Interviewer: The target is an invasion-associated locus B family protein from the Rhizobium/Agrobacterium group.

Target sequence: MFFRTLVVATMVGFYSLSLAQAQSVAEPSQTTAIYGDWITRCETAKRGDETTKSCEIAQAIAGGNGQGKIAQIVIGRAQGEKVDRVVVELPAGIWLPDGVLMKVADKDFATLTFKRCVQSCFASAPLTDAQREALFAATAASFVFKDATQKPVTLPLSGKGIREAYKAMAEK

Starting minibinder: DDDDGFYFMVMKILLRKFREYLRENGDEILREFVRELERLFREYQNADGDQADYYARRFFRLYRDFRNYFSFFSR

Modelled complex:
């Protein structure tokens, strides 16, 4: 089966149409910049005369020795929202009802609510300007979730570069 | 408390992961999947209410099918 010749031969009802229709839409361009332990990622797409840009900052959390990425935290602004939103991605098979507790300077800071799992589970909460500035000013942060047996698991969150990464995101 | 903000952020995260995977692997079949996910995300952004829910469900359904085709998080 060759990619370009499948317009007529549809295996899943969308692919021939998608191939033909996709020729009219430019692929988004992507940029990434690193600021300490945080990255700023932006995507820019054109649709006719409209240009849209969507940016976020992120930190990947690795497991112990020899472990790959086990978690990700993302801060950005969803379309149409007036405040930022924080999202944490965690492995499936964990205890969901208690959400994810963010701690800043060893104090309870925010609780993120799980709403969907796919391969992994995602929890989020809005992040007010005051909360954002408190997070940026802190020297220590972490988040806590419960594993399948309801045992607390604490993961460190680095603040190194978060203010620079956020500034780059906000300036577009 | 706002499902729309949650879905927007999650769809972006998932779509970015697939774009990164596609760039590293260069699979033309994967490019078709990613283009359809991009289309569904655009339709979601332009819709509201039940129509937005429809496009979100289709996005996650297609994401599931793509995931079954490849192992994404354990490599």
């Amino acid at each position: 089966m060759f990619f370009r010749t499948l317009v007529v031969a549809t295996m899943v009802g969308f692919y021939s149409l998608s191939l033909a229709q996709a020729q009219s839409v430019a692929e988004p361009s992507q940029t990434t910049a690193i600021y300490g332990d945080w990255i700023t990622r932006c995507e820019t797409a054109k649709r006719g005369d409209e240009t849209t840009k969507s940016c976020e900052i992120a930190q990947a959390i690795a497991g112990g020795n020899g472990q790959g990425k086990i978690a990700q935290i993302v801060i950005g602004r969803a379309q149409g929202e007036k405040v930022d939103r924080v999202v944490v991605e965690l492995p499936a098979g964990i205890w969901l009802p208690d959400g994810v507790l963010m701690k800043v300077a060893d104090k309870d800071f925010a609780t993120l609510t799980f709403k969907r799992c796919v391969q992994s589970c995602f929890a989020s909460a809005p992040l007010t300007d005051a909360q954002r500035e408190a997070l940026f000013a802190a020297t220590a942060a972490s988040f806590v979730f419960k594993d399948a047996t309801q045992k607390p698991v604490t993961l460190p969150l680095s603040g190194k570069g978060i203010r620079e990464a956020y500034k780059a995101m906000a300036e577009k | 408390d706002d499902d729309d903000g949650f879905y927007f952020m999650v769809m972006k995260i998932l779509l970015r992961k697939f774009r990164e995977y596609l760039r590293e692997n260069g699979d033309e079949i994967l490019r078709e999947f990613v283009r359809e996910l991009e289309r569904l995300f655009r339709e979601y952004q332009n819709a509201d209410g039940d129509q937005a829910d429809y496009y979100a469900r289709r996005f996650f359904r297609l994401y599931r099918d793509f995931r079954n085709y490849f192992s994404f998080f354990s490599r």

Designer: Every structure and outcome here is a model's prediction, not a measurement.

Interviewer: The first mutant is Tyr7Trp+Met9Trp+Arg67His. On the target, Tyr7 hydrogen-bonds to Arg116, Met9 rests against Gly76, Ala78 and Val87, and Arg67 touches Gln119. True or false: this favors binding.

Designer: False; predicted binding weakens. Trp7 loses the hydrogen bond, while His67 gains one to Gln119. Trp9 spreads toward target Glu56 and Arg77 and may crowd its site.

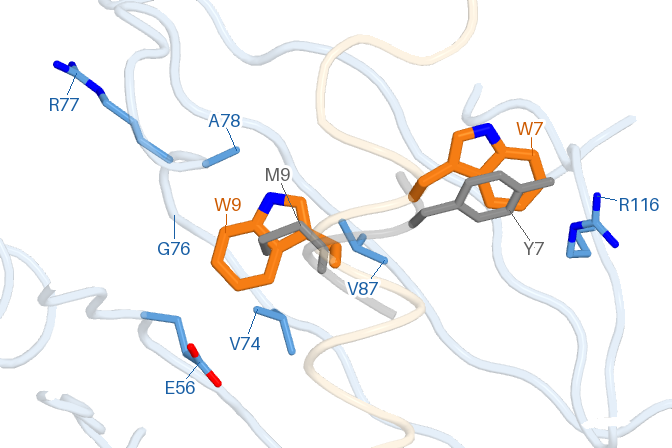
Met9Trp and Tyr7Trp near target Gly76, Val87 and Arg116, with old side chains gray, new ones orange and target residues blue. In every panel, a dashed line is a polar contact in that particular model; some don't hold up in repeat predictions, and the text doesn't count them.

Interviewer: Is binding lost with Asp1Glu+Met9Arg+Arg35His? Apart from Met9, these only graze the target.

Designer: Yes, predicted binding declines sharply. Arg9 forms a salt bridge with target Glu56, but placing a charge against Val74 and Val87 probably costs more than that repays.

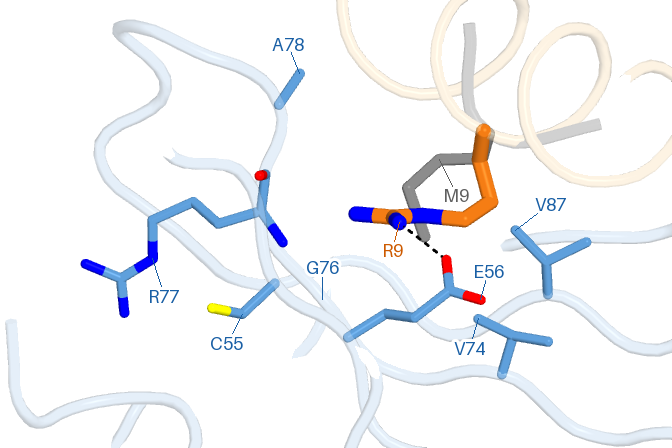
Met9Arg beside target Glu56, Val74 and Val87.

Interviewer: In Ile29Val+Arg58Lys+Phe73Met, only Phe73 starts with a steady contact, to target Gln119. Claim: this mutant and the best design so far bind about equally.

Designer: True, as modelled. None of the new residues holds a contact, so that touch on Gln119 seems dispensable.

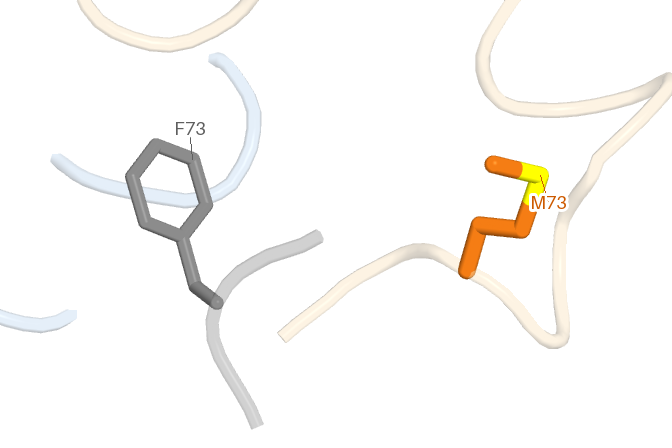
Phe73Met, with the old binder laid onto the new pose and no target residue close enough to draw.

Interviewer: Does Gly5Ala+Met9Phe+Glu38Arg disrupt association? Gly5 in the first helix brushes target Ala78, Glu81 and Arg85, Met9 lies on Val87, and Glu38 meets Pro28.

Designer: Yes, severely in the prediction, which no longer places the binder reliably. A rigid ring at 9 may fit poorly, but the other mutations could contribute.

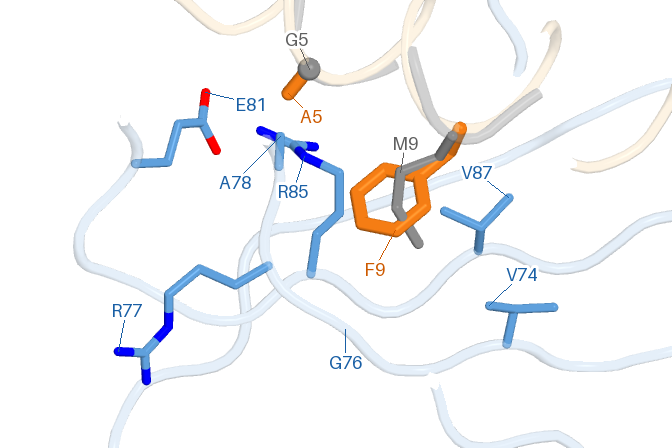
Met9Phe and Gly5Ala near target Gly76, Ala78, Arg85 and Val87.

Interviewer: Should Glu32Leu+Arg58Ile be avoided? Glu32, in the second helix, touches target Tyr15, and Arg58 has no steady partner.

Designer: Not necessarily; it's predicted to be neutral. Leu32 meets target Leu19 instead, apparently an even trade, and Ile58 stays uninvolved.

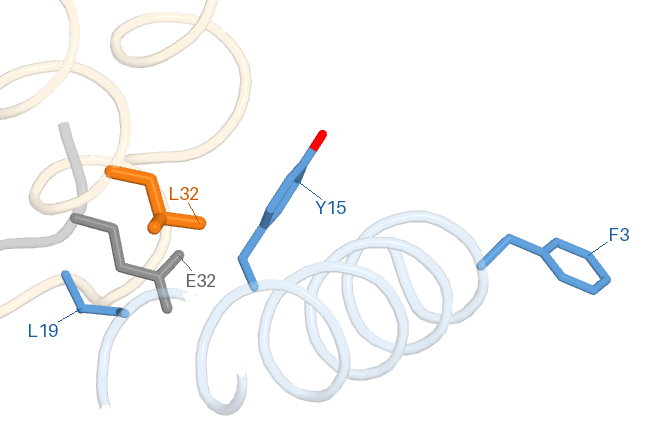
Glu32Leu near target Phe3, Tyr15 and Leu19.

Interviewer: Keep, cut or indifferent on Asp3Pro+Ile13Val+Glu36Pro? Asp3 pairs with target Lys115, Ile13 nestles against Val74, Val87 and Phe122, and Glu36 makes little contact.

Designer: Cut; computed binding is much worse. The Lys115 salt bridge goes, and the shorter Val13 reaches only Phe122. Pro36 may also distort the second helix, since proline lacks a backbone hydrogen-bond donor.

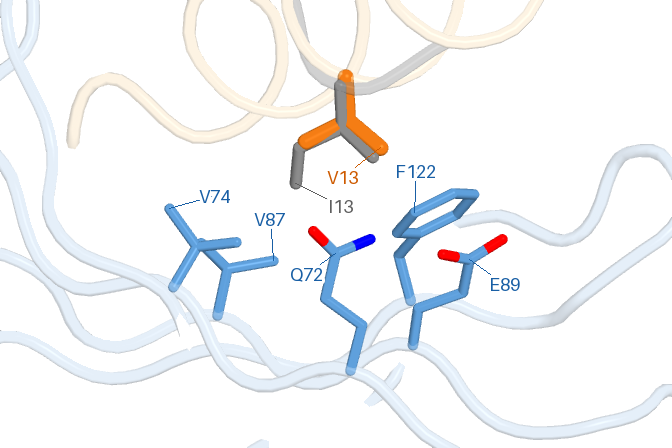
Ile13Val beside target Val74, Val87 and Phe122.

Interviewer: Next is Asp3Asn+Asp4His+Met9Leu+Phe33Lys. Asp3 has that salt bridge and Met9 its patch around target Gly76, while Asp4 and Phe33 lack steady contacts. True or false: this favors binding.

Designer: True; predicted binding improves, and this becomes the best design so far. Asn3 hydrogen-bonds to target Lys115, His4 meets Glu81, and Leu9 sits on Gly76, Arg85 and Val87. Removing negative charge near Glu81 may help, as may leucine's compact shape, but neither is tested alone.

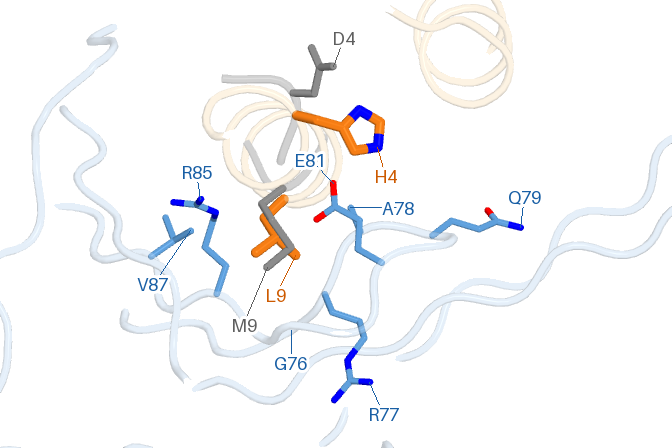
Met9Leu and Asp4His near target Gly76, Glu81, Arg85 and Val87.

Interviewer: Is binding lost when that design takes Gly5Ser+Leu9Ile+Lys12Arg? Gly5 hardly reaches the target, Leu9 sits as you describe, and Lys12 bonds to target Ser54 and Glu56.

Designer: No, the model has it gaining, so these carry forward too. Ser5 hydrogen-bonds to the backbone of target Ala78, and Ile9 covers Val74, Gly76 and Val87. Arg12 keeps both of lysine's partners and adds Glu43, its broad charged tip plausibly suiting this acidic patch. The three share the credit.

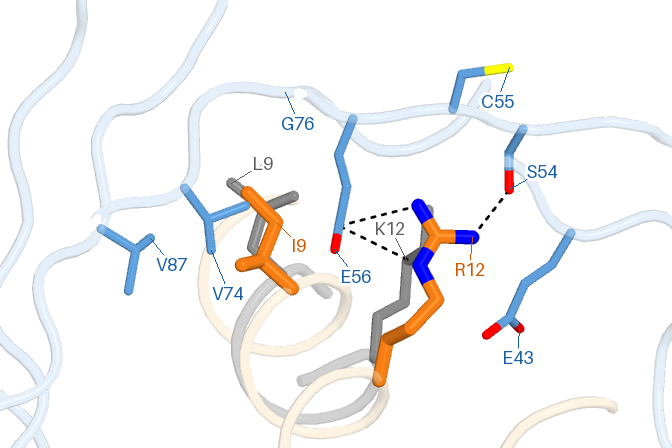
Leu9Ile and Lys12Arg beside target Glu43, Ser54, Glu56, Val74 and Val87.

Interviewer: Now Asn3Tyr+Phe6Gln+Arg35Val+Arg67Trp. On the target, Asn3 bonds to Lys115, Phe6 lies against Lys115, Arg116, Phe122 and Ser124, Arg35 grazes Val25, and Arg67 touches Gln119. Claim: binding stays about equal.

Designer: False; the mutant is predicted to bind far worse. Gln6 hydrogen-bonds to Ser124 but abandons Phe122 and Arg116, and Tyr3 loses the Lys115 bond. Val35 and Trp67 keep the same neighbors. Losing the aromatic packing at 6 is a likely cause.

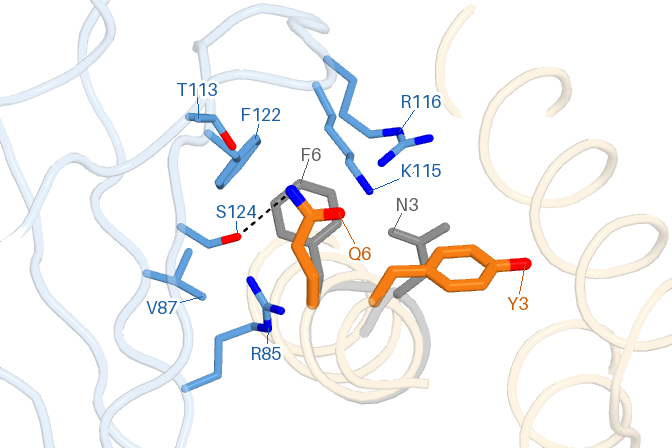
Phe6Gln and Asn3Tyr near target Lys115, Arg116, Phe122 and Ser124.

Interviewer: Does Ile9Phe+Phe60Leu disrupt association? Ile9 covers target Val74, Gly76 and Val87, and Phe60, in the third helix, rests on Arg116 and Val118.

Designer: Yes, modelled association suffers badly. Phe9 touches more of the target, yet binder His4 loses its hold on Ala78 and Glu81, as though the ring displaces the start of the helix. Leu60 also falls short of Val118, so either mutation could be responsible.

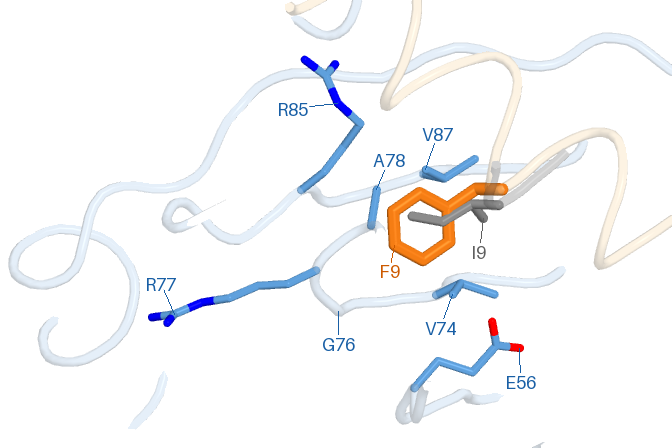
Ile9Phe among target Val74, Gly76, Ala78, Arg85 and Val87.

Interviewer: Should His4Phe+Ile9Phe+Asn46Arg+Phe60Leu be avoided? It repeats that pair and also replaces His4, hydrogen-bonded to target Glu81, and Asn46, hydrogen-bonded to Arg47.

Designer: Yes, predicted binding drops below the best design so far, though less steeply. Phe4 cannot hydrogen-bond to Glu81, Arg46 faces a like charge in Arg47, and Leu60 again misses Val118. The contacts don't explain the milder fall.

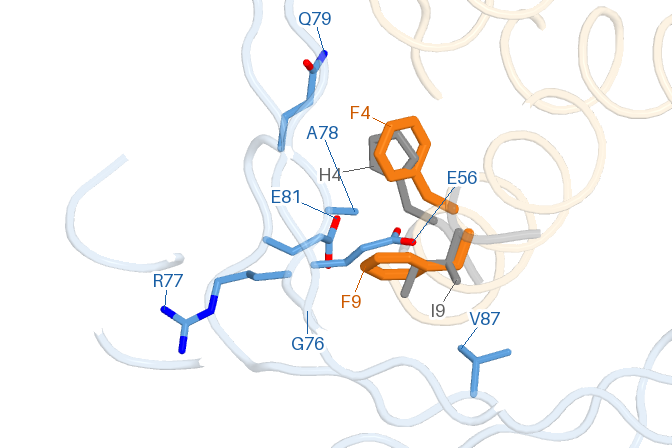
Ile9Phe and His4Phe near target Gly76, Ala78, Glu81 and Val87.

Interviewer: What's your call on Asp1His+Asn46Glu? Asp1 skims target Glu81, and Asn46 bonds to Arg47.

Designer: Indifferent; computed binding is flat, so they aren't kept. His1 makes a backbone hydrogen bond to Glu81. Glu46 forms a salt bridge with Arg47, perhaps offset by nearby target Glu50.

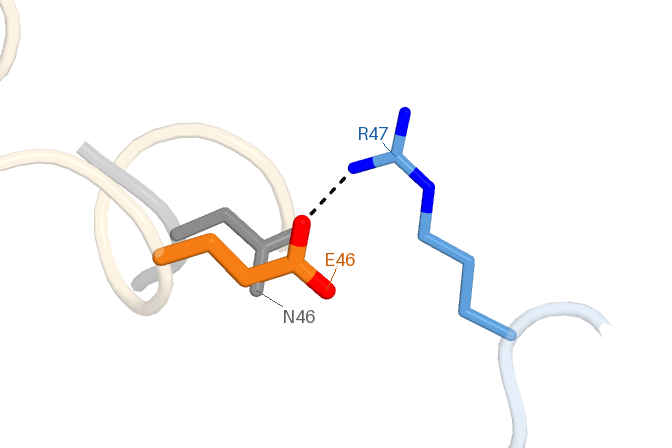
Asn46Glu beside target Arg47.

Interviewer: Consider Arg12Glu+Arg16Asp+Glu28Gln. Both arginines engage target Glu43 and Glu56, while Glu28 has no steady contact. True or false: this favors binding.

Designer: False; the prediction is far worse, with no dependable bound arrangement. Two acids would now face the target's glutamates, probably turning attraction into repulsion.

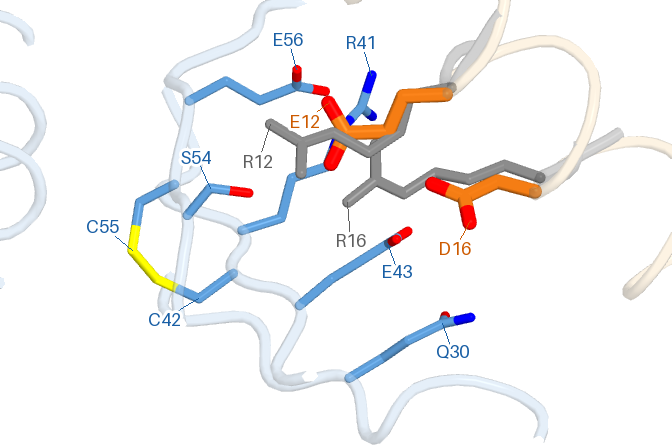
Arg16Asp and Arg12Glu laid onto the earlier design's pose, near target Arg41, Glu43 and Glu56.

Interviewer: Is binding lost with Ile9Asn+Ile13Gly? Between them, these isoleucines cover target Val74, Gly76, Val87 and Phe122.

Designer: Yes, predicted binding falls steeply, and the binder's placement becomes uncertain. Asparagine is polar, and glycine has no side chain and weakens helices, so the hydrophobic center of the interface probably gives way.

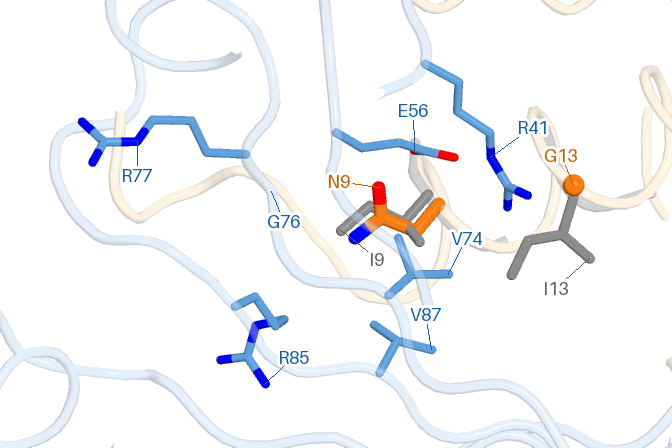
Ile9Asn and Ile13Gly laid onto the earlier design's pose, near target Val74, Gly76 and Val87.

Interviewer: In Ala56Met+Phe70Leu, Ala56 starts without a steady contact and Phe70 just brushes target Gln119. Claim: this mutant and the best design so far bind about equally.

Designer: False; the mutant is predicted to bind better and is kept. Met56 only grazes target Arg116, and Leu70 holds no contact. Binder Phe73 gains target Gln72, while binder Leu14 leaves Val118 and Phe122. The binder may have repacked, but these contacts don't clearly explain the gain.

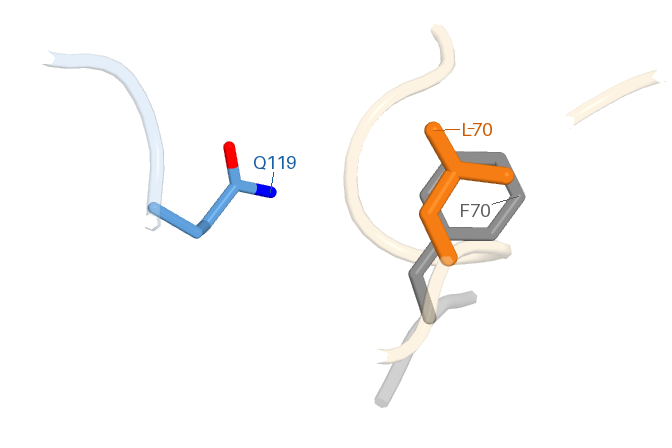
Phe70Leu near target Gln119.

Interviewer: Which design comes out best overall?

Designer: That last one, with predicted binding far better than the start and a confidently modelled interface. It combines Asp3Asn+Asp4His+Gly5Ser+Met9Ile+Lys12Arg+Phe33Lys+Ala56Met+Phe70Leu.

Final sequence: DDNHSFYFIVMRILLRKFREYLRENGDEILREKVRELERLFREYQNADGDQADYYMRRFFRLYRDFRNYLSFFSR

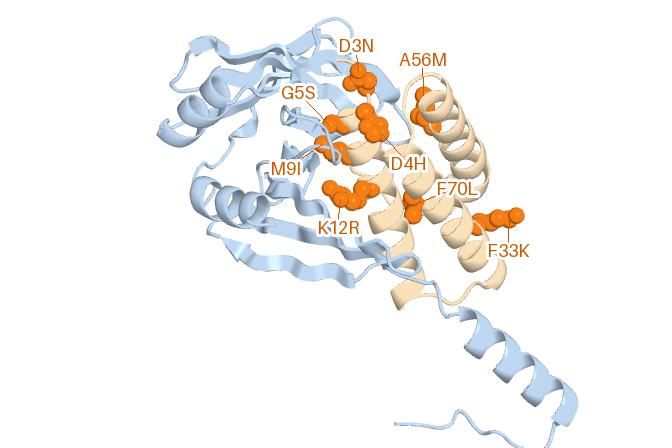
The whole final complex, with the target pale blue, the binder pale orange and side chains that differ from the start as orange spheres.

Interviewer: What does this target want from a binder?

Designer: The predictions favor a first helix laid across the target's strands, though grouped mutations make each preference an inference. Its hydrophobic face wants Phe6 and Ile13 against target Phe122, and a medium aliphatic residue, isoleucine or leucine, at 9 over Gly76 and Val87. Alongside, positive side chains at 12 and 16 suit target Glu43 and Glu56, while His4 and Ser5 offer hydrogen bonds to Glu81 and Ala78. From the third helix, Phe60 supports the interface at Arg116 and Val118.

The predictions disfavor aromatic, charged or polar residues at 9, a polar replacement at 6, shrinking 13 or 60, acids at 12 and 16, and proline within a helix. Extra contacts alone don't ensure better predicted binding.